# A nanobody against a bacterial helix-turn-helix domain

The starting design was a 119-residue nanobody modelled against a bacterial helix-turn-helix conjugative transposon-like domain-containing protein. It sat against the target's helices and adjoining loops, using its three complementarity-determining regions (CDRs) and part of its framework. All structures and binding outcomes described here were computed, and none was tested by experiment.

Target sequence: MGNPNLLPYETIVRATNGEPEAVDEVLRHYSKQIRIAAIENGHIDRDTEDSIKQRLVTALFKFRFDEQKV

Starting nanobody: QVQLQESGGGLVQPGGSLRLSCAASGFTVSDYYMSWVRQAPGEGREWVSTISPNGRLHYYADSVKGRFTIARDNVKNTLYLLMDSLKSDDTAVYYCARLGSVGSPPTYWGQGTQVTVSS

The two are predicted to dock like this:
Amino acid sequence: MGNPNLLPYETIVRATNGEPEAVDEVLRHYSKQIRIAAIENGHIDRDTEDSIKQRLVTALFKFRFDEQKV
Amino acid sequence: QVQLQESGGGLVQPGGSLRLSCAASGFTVSDYYMSWVRQAPGEGREWVSTISPNGRLHYYADSVKGRFTIARDNVKNTLYLLMDSLKSDDTAVYYCARLGSVGSPPTYWGQGTQVTVSS
Repeated sequence: MGNPNLLPYETIVRATNGEPEAVDEVLRHYSKQIRIAAIENGHIDRDTEDSIKQRLVTALFKFRFDEQKV
Repeated sequence: QVQLQESGGGLVQPGGSLRLSCAASGFTVSDYYMSWVRQAPGEGREWVSTISPNGRLHYYADSVKGRFTIARDNVKNTLYLLMDSLKSDDTAVYYCARLGSVGSPPTYWGQGTQVTVSS
């Protein structure tokens, strides 16, 4: 079980390739920070939590696929 | 052998709708993240949308959110992109792509289908 604050480089690479288990691991790794960022009025706001998760995964797909014009 | 074949593109007026299809063979679409990606002439490639392997999570680029819907039919092994409220900026070749999995080859692409939005 490695250091919980460190995400292995290989997991990041695999997640940017879209491997489902690697994407799940990225989401699990940051789950506490995501829930903390989603606190509103003393409670976890589920819509904000889902939005943050969506942005994280969206960034992986944009990194994978976006390409600047030559 | 993995194959992806896009269809359903065409010429449409602004505000119009199209449904793109991506027929997949050689693999099961529900085992992978599946994506739509587009490229306009002289422009860079742009990620459009992705659906998770279990089909419950859908992701969209900000440029298409609220107008495009990604969908899948597991019985037909086919991925869809439902496009509404089309604009000239949506003119591009649209590709479907299969993303990787543990022990699988890297991303596979289809040949693309042309979508042209003009008045």

Residues are numbered sequentially along each chain, without an antibody numbering scheme.

Two target phenylalanines lay at the heart of the interface. Target Phe61 was surrounded by the binder's Tyr33, Trp47, Thr50, Tyr59 and Leu99, while target Phe65 met the binder's Ser35, Val37, Trp47, Ala97, Leu99 and Trp109. Framework Arg45 formed a salt bridge with target Glu67, and the CDR3 backbone was hydrogen-bonded to target Asn17.

Each mutant was made from the running best, initially this design, and compared with it.

## The Phe61 patch and Asn17 of the target

The mutant with methionine in place of Thr50 was, as modelled, a weaker binder. The short CDR2 threonine had rested against target Phe61, and with methionine the complex could not be placed reliably. The longer side chain may have lacked room beside the ring.

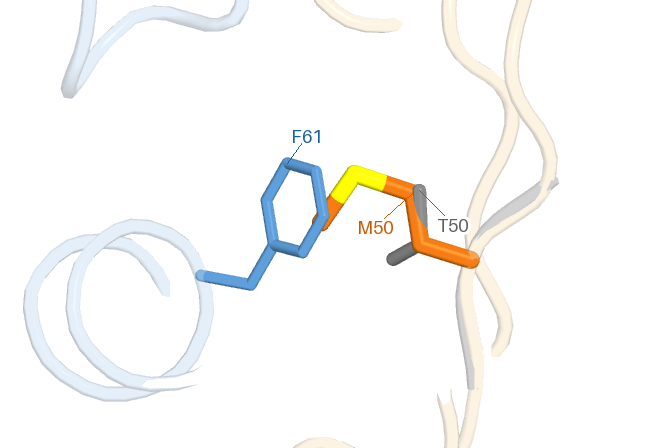
Methionine in place of Thr50, overlaid on the earlier pose beside target Phe61, with the old side chain gray, the new one orange and the target residue blue. The close-ups each come from a single predicted structure, whose polar contacts are dashed; the discussion ignores those that don't recur across predictions.

With leucine in place of Gly100, the nanobody was predicted to bind more loosely. This CDR3 glycine had made the backbone-to-backbone hydrogen bond with target Asn17, and the mutant had no dependable pose. Glycine permits close approaches and backbone angles that leucine may have been unable to match.

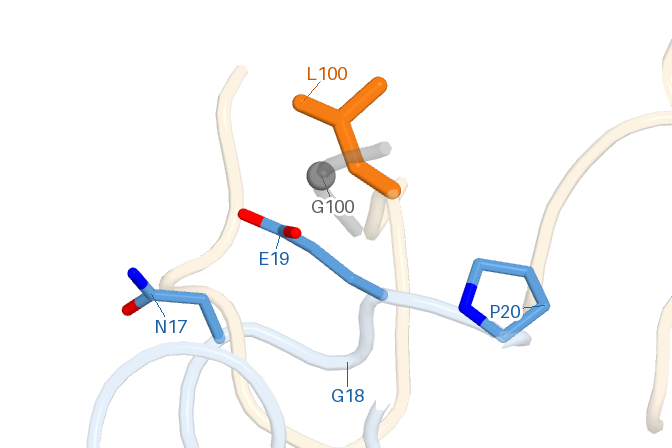
Leucine in place of Gly100, overlaid on the earlier pose with target Asn17, Gly18, Glu19 and Pro20.

Putting leucine in place of Tyr33 left a far weaker predicted binder. The CDR1 tyrosine had spanned target Pro20, Val23 and Phe61, whereas the mutant's placement was uncertain. Although hydrophobic, leucine probably lacked the reach and flat face needed to cover that patch.

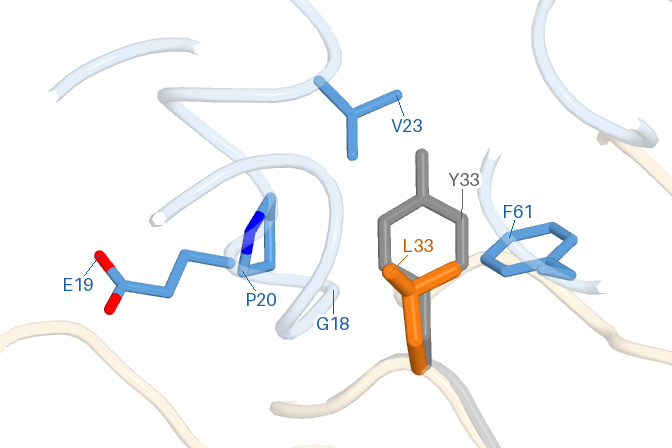
Leucine in place of Tyr33, superimposed on the earlier pose near target Pro20, Val23 and Phe61.

## CDR2 near target Gln54

Predicted binding improved with glutamine in place of Leu57, and this mutant became the running best. The leucine had made no consistent contact, and the glutamine only grazed target Gln54. A polar side chain may have suited this peripheral position, but so faint a contact explained little.

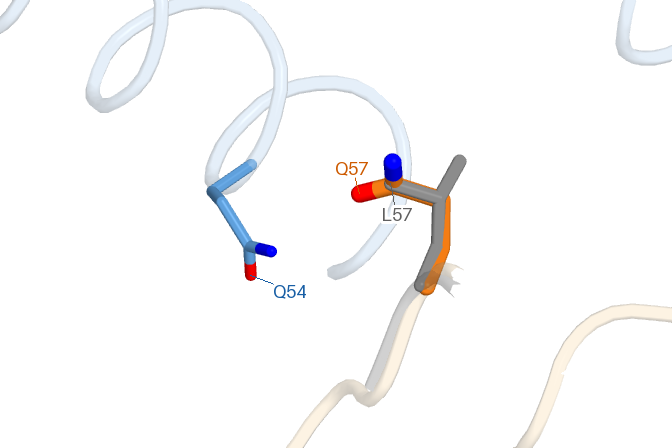
Glutamine in place of Leu57, beside target Gln54.

## CDR3 and CDR1, from center to rim

With glutamine in place of Leu99, the nanobody was expected to grip far more loosely than the running best. The CDR3 leucine had lain against target Asn17, Gly18, Phe61 and Phe65, and no trustworthy pose emerged without it. Burying a polar amide beside both aromatic rings was probably costly.

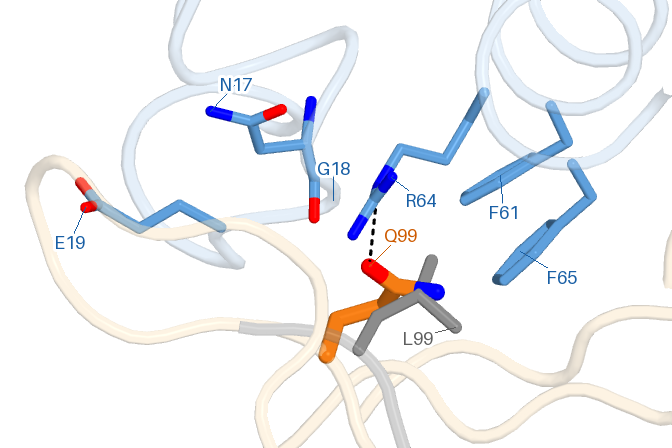
Glutamine in place of Leu99, among target residues including Asn17, Gly18, Phe61 and Phe65.

For serine in place of Pro105, the prediction was that binding deteriorated. The proline had no steady contact, while the serine brushed target Asn17, so the contacts did not account for the loss. Proline restricts its backbone and may have helped hold CDR3 in shape.

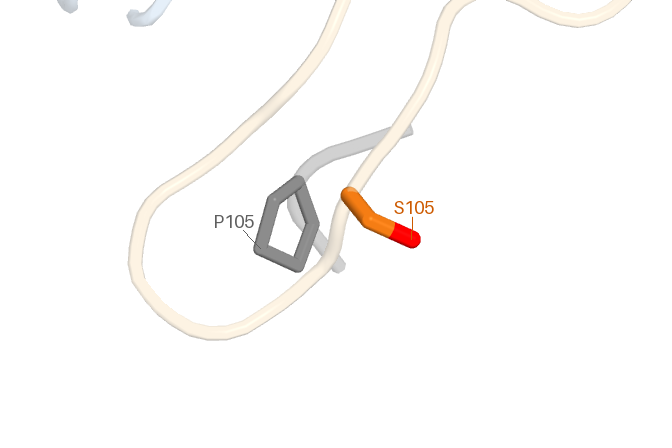
Serine in place of Pro105, with no target residue near enough to be drawn.

The mutant carrying isoleucine in place of Asp31 was modelled as a weaker binder. Both side chains scarcely reached target Pro20, and binder Tyr33 gained a contact with target Gly18. These contacts left the decline unexplained.

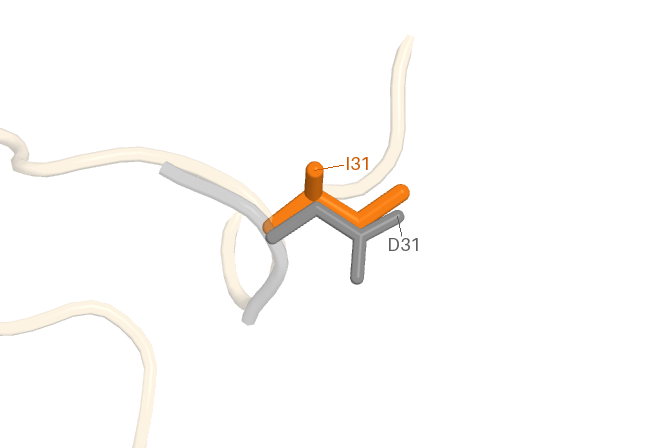
Isoleucine in place of Asp31, with no target residue close enough to appear.

With isoleucine in place of Thr107, the nanobody was predicted to bind more tightly. The CDR3 threonine had formed a hydrogen bond with target Arg64, whereas isoleucine packed against target Asn17, Arg64 and Phe65. It kept threonine's branched shape while adding nonpolar surface, which apparently outweighed the lost bond. Ile107 joined Gln57 in the running best.

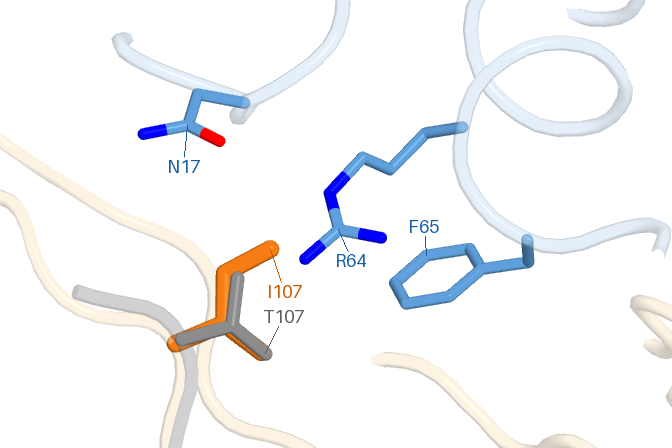
Isoleucine in place of Thr107, with target Asn17, Arg64 and Phe65.

## Around the target's two phenylalanines

Introducing phenylalanine in place of Ser35 and lysine in place of Ser101 left a far weaker predicted binder. Ser35 had sat against target Phe65, while Ser101 had only skimmed target Glu19 and Pro20. The mutant could not be positioned with confidence. Crowding by the new ring was plausible, although neither substitution was tested alone.

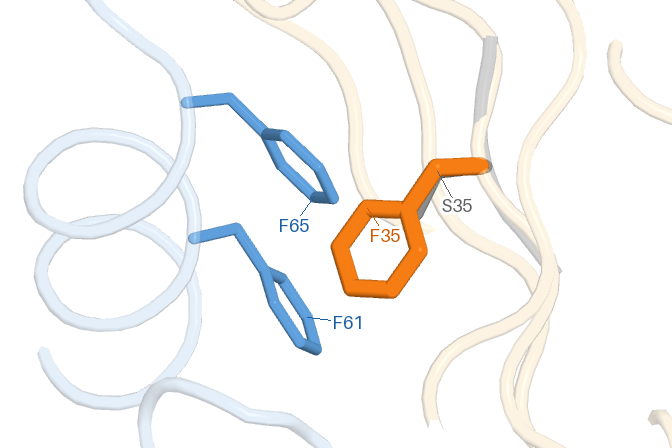
Phenylalanine in place of Ser35, overlaid on the earlier pose with target Phe61 and Phe65.

Computed binding was greatly impaired by isoleucine in place of Tyr33 together with aspartate in place of Ile107. The tyrosine had covered target Gly18, Pro20, Val23 and Phe61, and Ile107 had met target Asn17, Arg64 and Phe65. No reliable pose remained. Losing the ring, placing a charge beside target Phe65, or both could have been responsible.

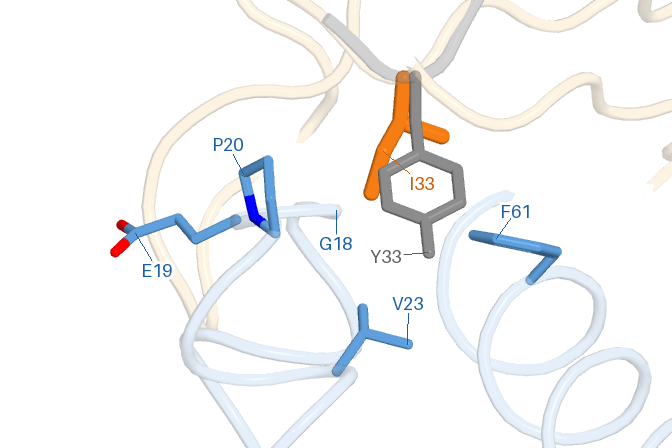
Isoleucine in place of Tyr33, laid onto the earlier pose near target Gly18, Pro20, Val23 and Phe61.

Once aspartate stood in place of Tyr59, the nanobody was expected to grip far more loosely than the running best. The CDR2 tyrosine had lain along target Gln54, Val57 and Phe61, and the mutant's pose was unresolved. A short, charged side chain was presumably a poor match for this largely nonpolar helix face.

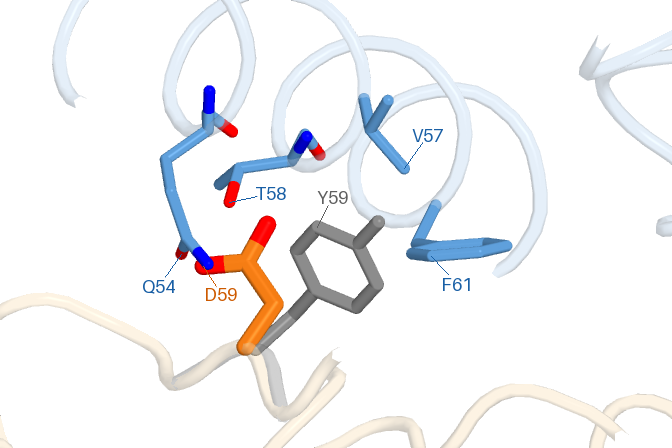
Aspartate in place of Tyr59, overlaid on the earlier pose with target Gln54, Val57, Thr58 and Phe61.

For serine in place of Tyr59 combined with tryptophan in place of Pro105, predicted binding deteriorated sharply. In the running best, Tyr59 covered the same helix face, and the Pro105 backbone now formed a hydrogen bond with target Asn17. The mutant gave no convincing pose. Other substitutions at each position had already fared poorly, so either change might have contributed.

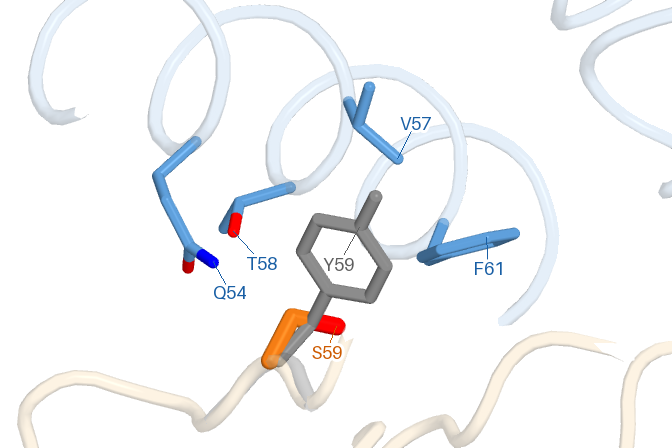
Serine in place of Tyr59, superimposed on the earlier pose with target Gln54, Val57, Thr58 and Phe61.

## The polar edges

The mutant with threonine in place of Gln57 and lysine in place of Val102 was, as modelled, a stronger binder, and both substitutions entered the running best. Gln57 had by then no steady contact, and threonine just reached target Gln54. Val102 had lightly touched target Arg14, Glu19 and Glu21, while lysine brushed only the glutamates. Its positive charge may have complemented that acidic edge, but no salt bridge appeared, and the effects of the two substitutions could not be separated.

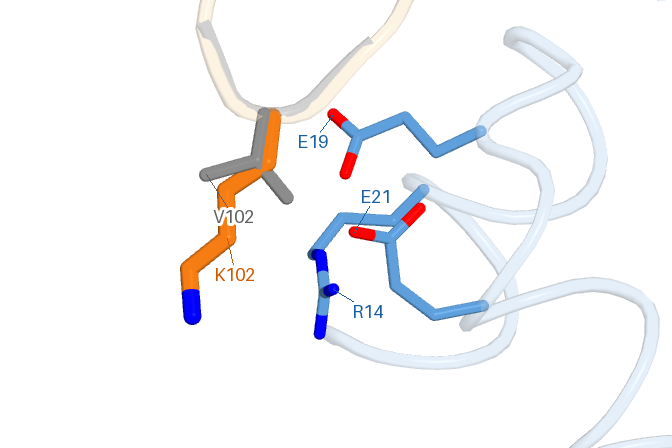
Lysine in place of Val102, near target Arg14, Glu19 and Glu21.

## From target Phe61 to Pro20 and Asn17

With methionine in place of Thr50, this time in the new running best, the nanobody was predicted to bind far more loosely. Methionine contacted target Phe61 as threonine had, but binder Tyr33 and Tyr59 both lost their packing against that ring. The longer side chain seemed to keep its own contact at its neighbors' expense, consistent with the earlier methionine mutant.

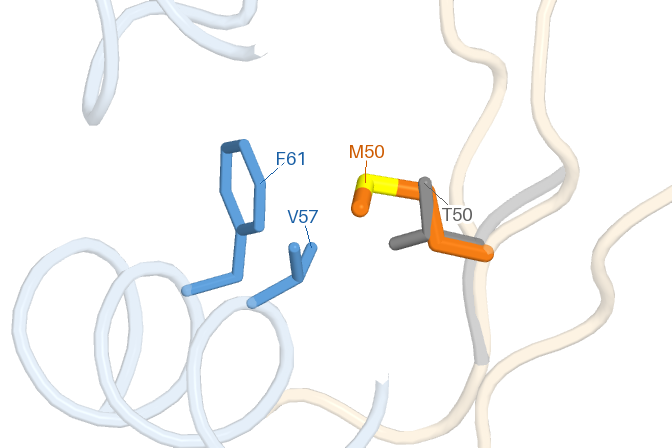
Methionine in place of Thr50, with target Val57 and Phe61.

Putting valine in place of Pro53 left a weaker predicted binder. Either residue packed against target Pro20, but in the mutant target Asn17 lost its hydrogen bond to the binder's Pro105 backbone and its contact with binder Ile107. The CDR2 substitution may have shifted how the nanobody sat, with consequences for CDR3.

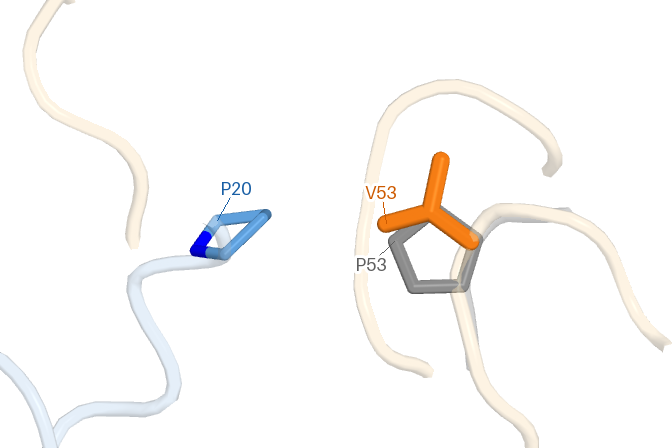
Valine in place of Pro53, beside target Pro20.

Modelled binding was severely impaired by tyrosine in place of Gly100 together with asparagine in place of Ser101. The glycine had bonded to the backbone of target Asn17, and the serine had grazed target Glu19 and Pro20. The mutant had no well-defined pose. As with leucine, bulk at position 100 was a likely difficulty, though the asparagine could also have mattered.

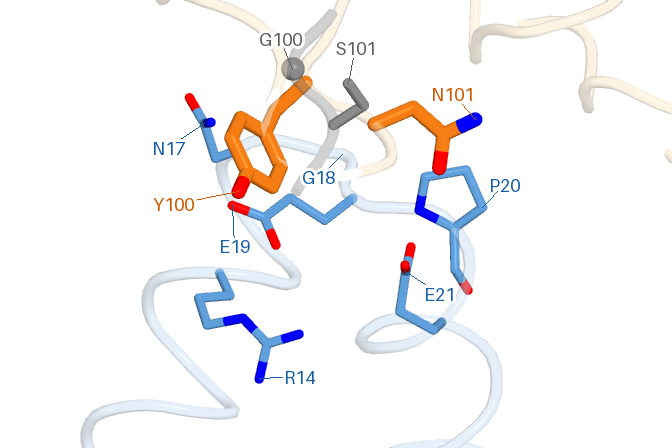
Tyrosine in place of Gly100 and asparagine in place of Ser101, overlaid on the earlier pose with target Arg14 and Asn17 through Glu21.

## The whole interface

The best design overall carried threonine in place of Leu57, lysine in place of Val102 and isoleucine in place of Thr107. Its predicted binding was far better than that of the starting design, and its interface was modelled with confidence.

Final nanobody: QVQLQESGGGLVQPGGSLRLSCAASGFTVSDYYMSWVRQAPGEGREWVSTISPNGRTHYYADSVKGRFTIARDNVKNTLYLLMDSLKSDDTAVYYCARLGSKGSPPIYWGQGTQVTVSS

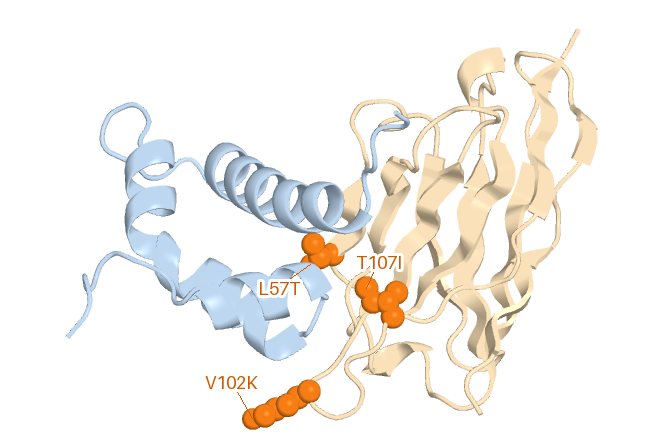
The whole final complex, with the target pale blue, the binder pale orange and the side chains that differ from the start shown as orange spheres.

The predictions favored a binder that enclosed target Phe61 and Phe65, with aromatic rings at binder positions 33 and 59 and aliphatic side chains at 99 and 107. They preferred threonine to methionine at binder position 50, and glycine at 100 against the target backbone. Proline was preferred at 53 and 105, as was, less certainly, a small residue at 35. Framework Val37, Arg45, Trp47 and Trp109 also formed part of the interface but were never varied.

At the binder's rim, the predictions leaned toward a polar residue at 57 and, on the evidence of a paired substitution only, lysine at 102 near the target's glutamates. They argued against removing the tyrosine rings, making the nonpolar contacts polar or charged, and adding bulk where small residues already met the target.